The target is the small subunit of exodeoxyribonuclease 7 from Bacillota. Its site combines a helical surface, rich in charged side chains, with the loop at the N-terminus.

Target sequence: MIKTPENLSFEGALTRLEQIVKQLEQGELSLDEALGCFQEGVGLVRLCNNQLRSVEGQVEILMQQLEGESEEEGNANEMD

The binder is a 122-residue nanobody that starts as: QVQLQESGGGLVQAGGSLRLSCAVSGSGINILRTGWYRQAPGKQREFVASIGIFDTISYRDSVKGRFTISRDNAKNTVYLQMNSLKPEDTAVYYCNADIIYEEDPDEIYSYWGQGTQVTVSS

Modelled complex:
């Protein structure tokens, strides 16, 4: 069982989000169920965005390390 | 394999209380939502309460204020505390869970327990 939402993979979160969208489009949920479903969807979008930002940050750091090693020159080399 | 084990049902007088438990077992799984449904004789199964991955809780209107759903992640167990029970709450209560497997995130599976009888006498 997941203890927290961050244990859910990016792919799993997308799969659940797609399911939620389909459930909301079909209109077969009660109002209380639909509201809960929508709130879960918002949380999944935020989870996915946070995971993407984390990967982007890791890639940026690695690129800076590689560029710094290969060039060895001072601050004149600004690559981001 | 994923298994849902329900417990806590029984016979109680009107105004009484019961606590239902649903323990979910399985390896390599993520539980996305766990809910309780009930079915009285001759009627369709109806939604009672659910709790989702972000602690999003939903209740059927007729049980709001009387029933409380909660979760113990350490035990992989969801509870339904039922207070101020009425004869119309008499039904078989079923636990339901939406599951995604860590190794196959392309599909979501829905599993049901066998049900536990709740009988409220007047």
């Amino acid at each position: 069982m997941i203890k927290t939402p961050e244990n859910l993979s990016f792919e799993g979160a997308l799969t659940r989000l797609e399911q939620i969208v389909k459930q909301l489009e079909q209109g077969e949920l009660s109002l209380d169920e639909a509201l809960g479903c929508f709130q879960e969807g918002v949380g999944l979008v935020r989870l996915c965005n946070n995971q993407l930002r984390s990967v982007e940050g890791q890639v940026e750091i690695l690129m800076q390390q590689l560029e710094g090693e290969s060039e060895e020159e001072g601050n004149a080399n600004e690559m981001d | 394999q994923v298994q849902l084990q329900e417990s806590g049902g029984g016979l109680v007088q009107a105004g009484g209380s019961l606590r239902l438990s649903c323990a979910v077992s399985g390896s390599g799984i993520n539980i996305l939502r766990t809910g309780w449904y009930r079915q009285a004789p001759g009627k369709q199964r109806e939604f009672v309460a659910s709790i989702g991955i972000f602690d999003t809780i939903s209740y059927r209107d007729s049980v709001k204020g009387r029933f409380t759903i909660s979760r113990d992640n350490a035990k992989n167990t969801v509870y339904l505390q039922m207070n101020s029970l009425k004869p119309e709450d008499t039904a078989v209560y079923y636990c339901n869970a939406d599951i995604i497997y860590e190794e196959d995130p392309d599909e979501i599976y829905s599993y049901w327990g066998q049900g536990t009888q709740v009988t409220v006498s007047s």

All structures and binding outcomes here are computed, and none has been measured. Residues are numbered sequentially along each chain, without an antibody scheme. Each round modifies the baseline, the best design so far.

At the start, the binder's CDR1 lies against target Leu8 and Arg16, CDR2 covers target Pro5 and the helix around Glu40, and CDR3 follows the target helix from Glu11 to Gln19.

The L32Y+R33N variant of round 1 is predicted to lose affinity for the target. In the baseline, CDR1's Leu32 rests on target Leu8 and Arg16, while binder Arg33 sits near that same arginine. Asparagine removes the like charge, but tyrosine puts a bulky ring next door. The variant has no reliable placement, so the two effects cannot be separated.

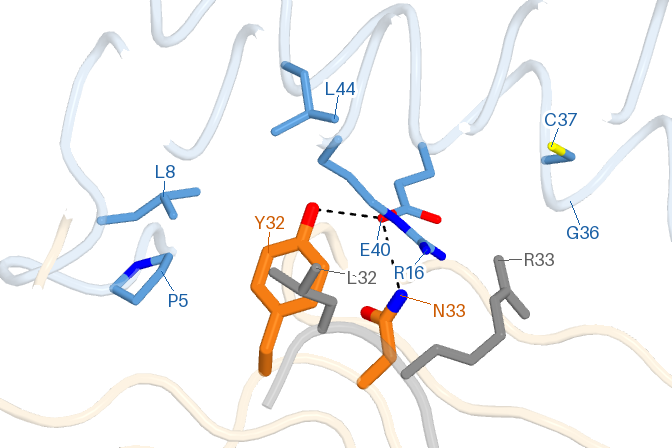
L32Y+R33N near target Leu8, Arg16 and Glu40, with old side chains in gray, new ones in orange and target residues in blue. Each close-up shows one of several predicted models, with close polar atoms joined by dashes; the text goes by what most predictions agree on, which may be fewer bonds.

Round 2 modifies the binder through I53H+I108L, and its predicted affinity falls sharply. CDR2's Ile53 lies against target Pro5 and Glu40, and CDR3's Ile108 against target Thr15, Arg16 and Gln19. Polar histidine may be a poorer partner for the proline ring, though the modelled complex is too uncertain to show either new side chain's contacts.

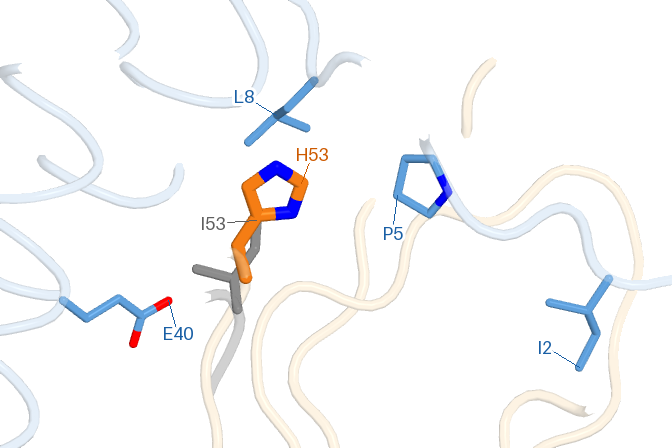
I53H with target Ile2, Pro5, Leu8 and Glu40.

Introduced in round 3, I31F+I53G+I100R+P105L gives a computed affinity that is badly compromised. Binder Ile31 only grazes target Ile2, but glycine deletes the side chain that meets target Pro5. In CDR3, a long, charged arginine replaces the isoleucine over target Gly12 and Thr15, and the proline against target Glu11 is gone. Any of these could contribute, and no dependable binding mode emerges.

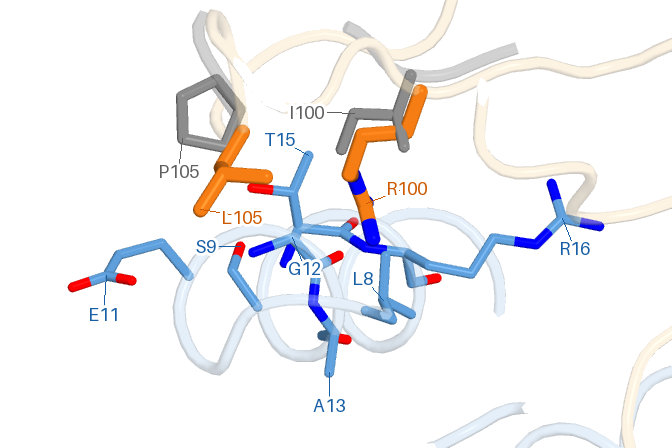
I100R+P105L laid onto the baseline's pose, beside target Glu11, Gly12 and Thr15.

Owing to S58L+Y59F+I100F+P105I in round 4, the complex is expected to weaken greatly. CDR2's Ser58 hydrogen-bonds to the backbone of target Asp32, which a leucine side chain cannot do, while binder Tyr59 has little contact to lose. Phenylalanine at 100 may also crowd the target helix at Gly12. Both are inferences from the baseline, since the variant's position is unresolved.

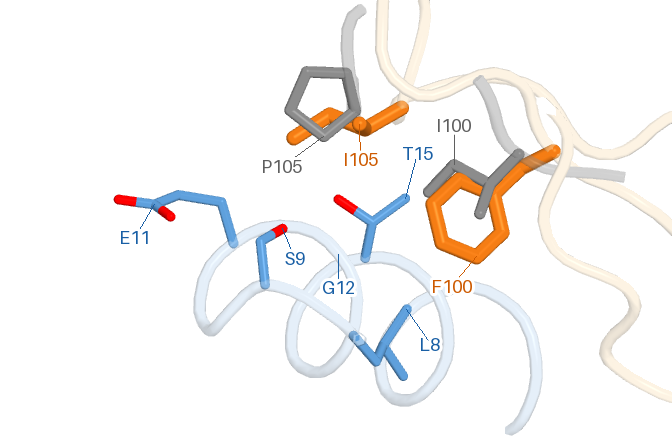
I100F+P105I with target Glu11, Gly12 and Thr15.

With N30H+I57T+E107L+I108V in round 5, predicted binding is severely compromised. Binder Ile57 has no lasting contact, and Glu107 just brushes target Thr15. The more engaged binder residues are Asn30, against target Leu8, and Ile108, on the helix around target Arg16. Without a trustworthy structure of the variant, the contacts do not explain the loss.

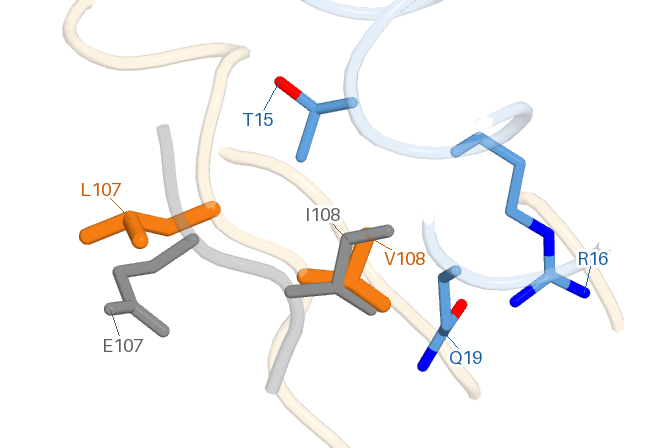
E107L+I108V laid onto the baseline's pose, beside target Thr15, Arg16 and Gln19.

Introducing N30L+I31L in round 6 lowers predicted affinity by a wide margin. Leucines in CDR1 look like natural partners for target Leu8 and Ile2, which these positions face, yet the binder no longer settles into a clear orientation. Shape may matter more to this loop than added hydrophobic surface.

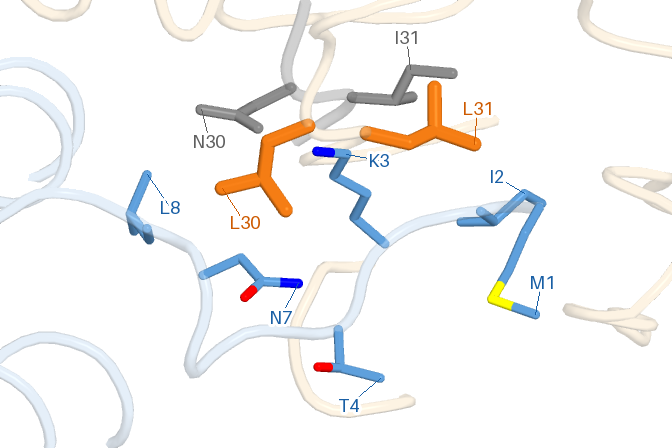
N30L+I31L with target Ile2, Lys3, Thr4 and Leu8.

The N30L+I108L variant of round 7's parent design is described below; round 7 itself makes I53E+I100L+E107L+I108V, and that variant is expected to lose affinity. Glutamate at binder position 53 would bring a negative charge toward target Glu40 and remove a nonpolar partner for Pro5. That is a plausible cause, but the CDR3 changes around target Thr15 come with it, and the new contacts cannot be assigned.

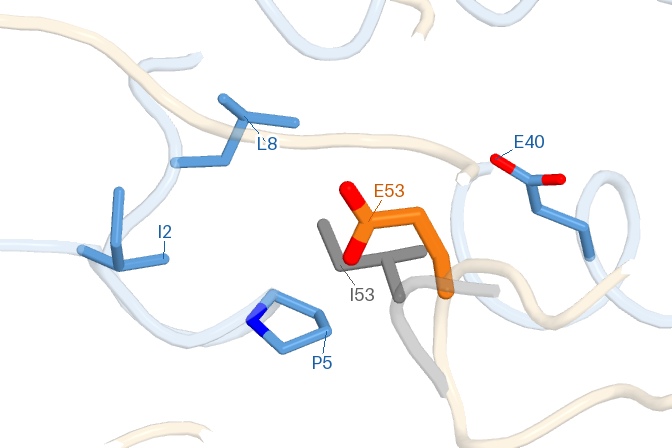
I53E with target Pro5, Leu8 and Glu40.

In round 8 the binder takes N30L+I108L, and its modelled affinity drops steeply. The original residues meet target Leu8 and the helix around Arg16, whereas the leucines have no well-defined placement. Each change has already appeared in another large loss, but neither is tested alone, so the blame stays shared.

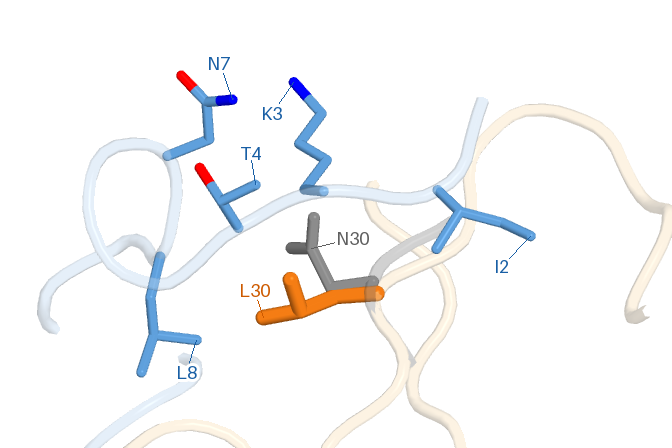
N30L with target Lys3, Thr4, Asn7 and Leu8.

F54G+D106G, introduced in round 9, leaves predicted affinity reduced. CDR2's Phe54 spreads its ring across target Pro5, Glu40, Gly43 and Leu44, while CDR3's Asp106 hardly reaches target Thr15. Losing the ring seems the likelier cost, and glycines may loosen both loops, although how this variant docks remains unclear.

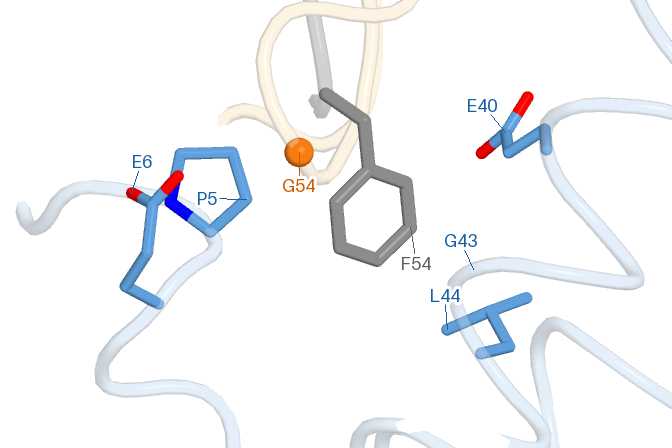
F54G with target Pro5, Glu40, Gly43 and Leu44.

With I31D+Y59R+D98S+I108V in round 10, the modelled complex weakens greatly. CDR3's Asp98 forms a salt bridge with target Arg16, which neutral serine cannot replace. Aspartate at binder position 31 also puts a charge near the target's nonpolar Ile2. Either could hurt, but the variant yields no firm arrangement to confirm it, and the starting design remains the baseline.

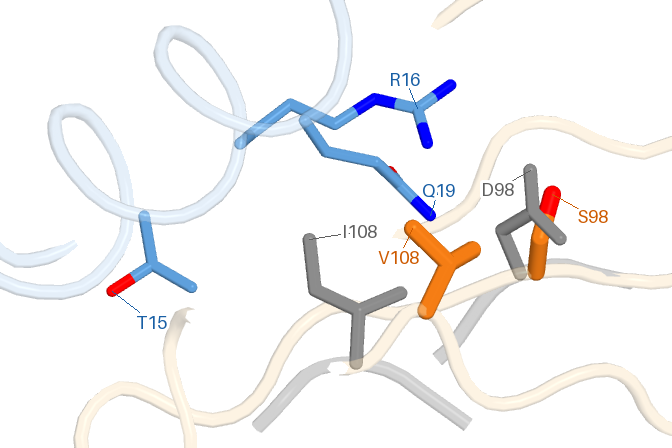
D98S+I108V laid onto the baseline's pose, beside target Thr15, Arg16 and Gln19.

If N30T+I108V is made, as in round 11, binding is predicted to improve. Binder Thr30 keeps the contact with target Leu8, and Val108 holds target Arg16 and Gln19 while letting go of Thr15. Neither gains a partner, so a better fit of short, branched side chains is only an inference. I108V also appears in earlier losses, which shows how little a combination says about one member. Both changes enter the baseline.

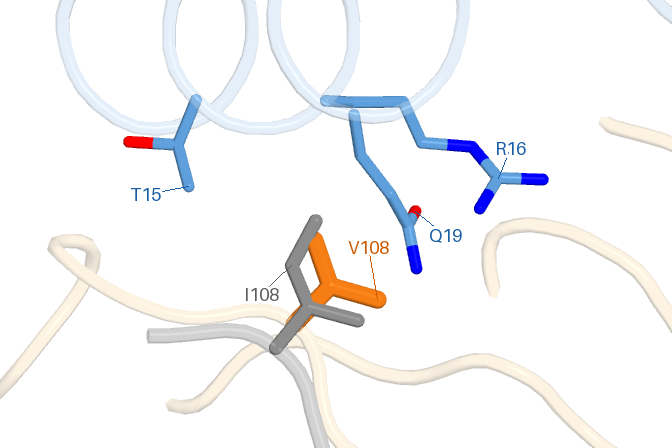
I108V with target Thr15, Arg16 and Gln19.

Introducing S27A+I31L in round 12 lowers computed affinity. Binder position 27 gives up its faint contact with target Met1. Where Ile31 rests on target Ile2, Leu31 instead meets Lys3, Thr4, Pro5 and Leu8, and its backbone hydrogen-bonds to target Arg16. The binder shifts: framework Tyr37 and Phe47 gain contacts with target Glu33 and Asp32, and Thr30 trades target Leu8 for a hydrogen bond to the Lys3 backbone. Binder Leu32 leaves target Leu8 and Arg16, and the new contacts apparently do not repay those lost.

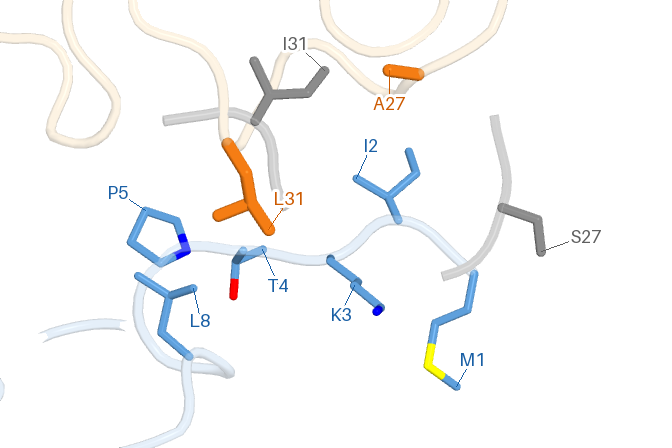
S27A+I31L with target Met1, Ile2, Lys3 and Pro5.

The L32R+R33H+I53L+E102D variant of round 13 is predicted to lose a great deal of affinity. In the current baseline, binder Arg33 makes a salt bridge with target Glu40 and a hydrogen bond to the Gly36 backbone, and binder Glu102 pairs with target Lys3. The shorter histidine and aspartate may not reach these partners, while Arg32 would set a positive charge beside target Arg16. The variant cannot be placed reliably enough to check.

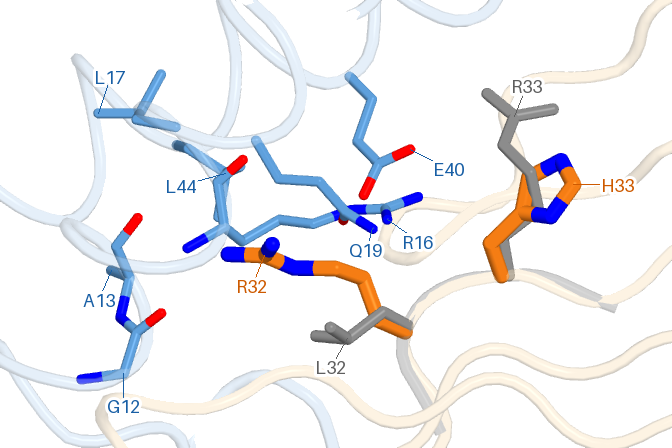
L32R+R33H laid onto the baseline's pose, beside target Arg16, Glu40 and Leu44.

Round 14 alters the binder through F54Y+I57T+I100L+D106R, and its predicted affinity rises. Binder Phe54 now lies on target Pro5, Gly43, Leu44 and Leu47. Tyr54 keeps Gly43, meets Glu6 and Arg46, and hydrogen-bonds through its backbone to Glu6, so a more polar ring may suit these charged target residues. Binder Leu100 retains target Gly12 but not Thr15, and Thr57 and Arg106 make only glancing contact. In CDR1, Thr30 adds target Lys3 and Thr4, and Ile31 pairs backbone to backbone with Lys3. No single change can be credited, and all four are carried forward.

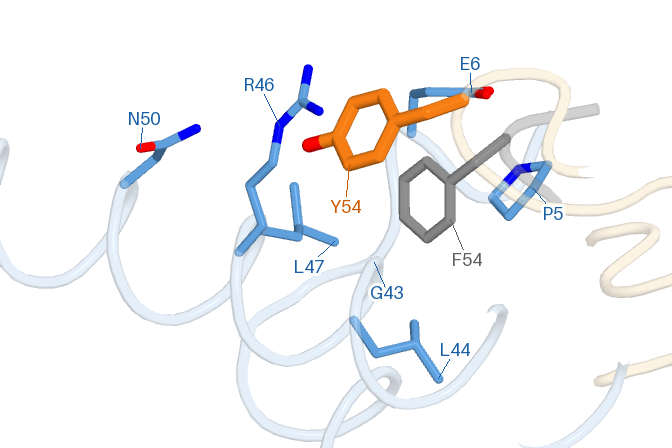
F54Y with target Glu6, Gly43, Arg46 and Leu47.

Brought into the binder in round 15, G28L+T30I+L32I+S58P gives a much poorer expected affinity. Binder Gly28's backbone hydrogen bond with target Met1 disappears, Ile30 loses target Thr4, and Ile32 loses target Leu8. Pro58 lacks the hydroxyl that bonds to the backbone of target Asp32. Binder Arg33 and Ile53 also shed contacts, and Tyr54's gains at target Gly43 and Leu44 seem too small to offset such scattered losses.

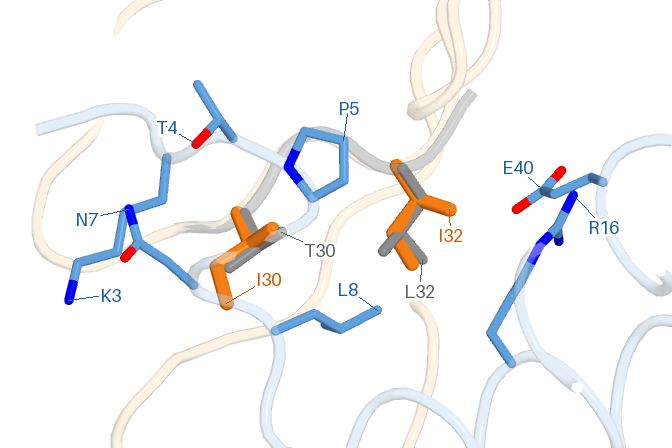
T30I+L32I with target Lys3, Thr4, Leu8 and Arg16.

Owing to Y54D+S58G in round 16, the complex is predicted to weaken markedly. Binder Asp54 keeps the backbone hydrogen bond to target Glu6, but gives up the ring's packing and sets a like charge beside that glutamate. Gly58 loses the bond to target Asp32, and binder Arg33 comes off target Gly36 and sits close to Arg16. Lost packing and charge repulsion probably act together.

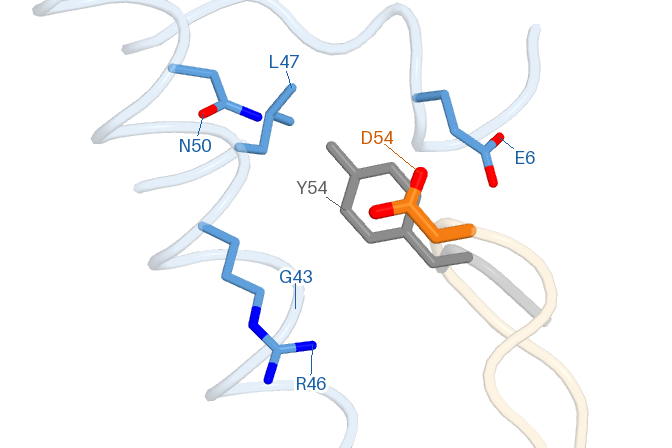
Y54D with target Glu6, Gly43 and Arg46.

When Y59G+P105N is made in round 17, modelled binding improves. Binder Gly59 skims target Asp32 just as tyrosine does, and Asn105 keeps proline's backbone hydrogen bond to target Thr15. The contacts do not explain the gain, though both changes could give their loops more freedom to settle. Both are kept.

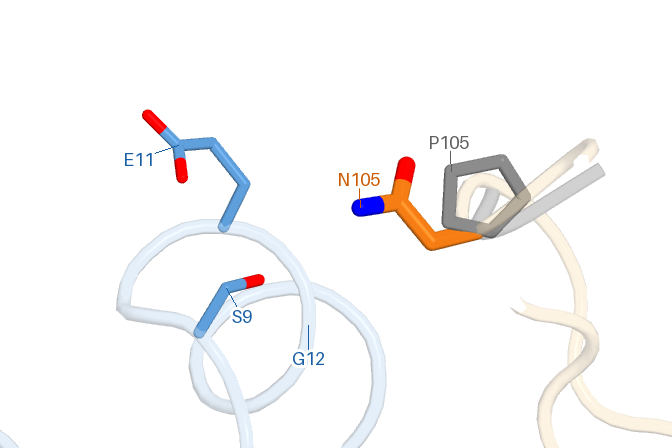
P105N with target Ser9, Glu11 and Gly12.

The best design overall carries N30T+F54Y+I57T+Y59G+I100L+P105N+D106R+I108V and is predicted to bind far better than the start, with a confidently modelled interface.

Its sequence is: QVQLQESGGGLVQAGGSLRLSCAVSGSGITILRTGWYRQAPGKQREFVASIGIYDTTSGRDSVKGRFTISRDNAKNTVYLQMNSLKPEDTAVYYCNADILYEEDNREVYSYWGQGTQVTVSS

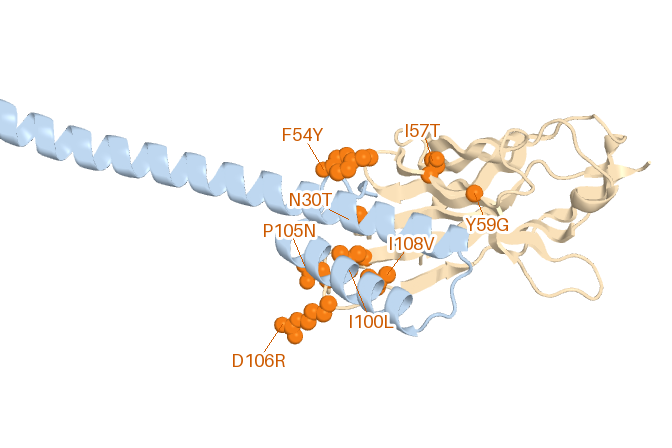
The whole final complex, with the target in pale blue, the binder in pale orange and the side chains that differ from the start as orange spheres.

The predictions favor a CDR1 that runs along the target's N-terminus, with Gly28, Ile29 and Ile31 making backbone hydrogen bonds to target Met1 and Lys3. They favor a compact Thr30 and a nonpolar Leu32 against target Leu8. In CDR2, they favor aliphatic Ile53 between target Pro5 and the Glu40 helix, an aromatic ring at 54 over target Gly43, and the Ser58 hydroxyl at the backbone of target Asp32. In CDR3, they favor moderate aliphatic side chains, with Leu100 over target Gly12 and Val108 against target Arg16 and Gln19.

Salt bridges complete the modelled interface, linking binder Asp98, Glu102 and Arg71 to target Arg16, Lys3 and Glu6, respectively, while the framework's Tyr37 and Phe47 cover target Glu33.

The predictions disfavor acidic residues or glycine at binder positions 53 and 54, and larger side chains at 30. Every variant that replaces binder Ile31, Leu32, Arg33, Ile53 or Ser58 is predicted to bind less well, even with swaps between leucine and isoleucine. Because all of these changes come in combinations, they mark positions to treat cautiously without showing that any one residue is essential.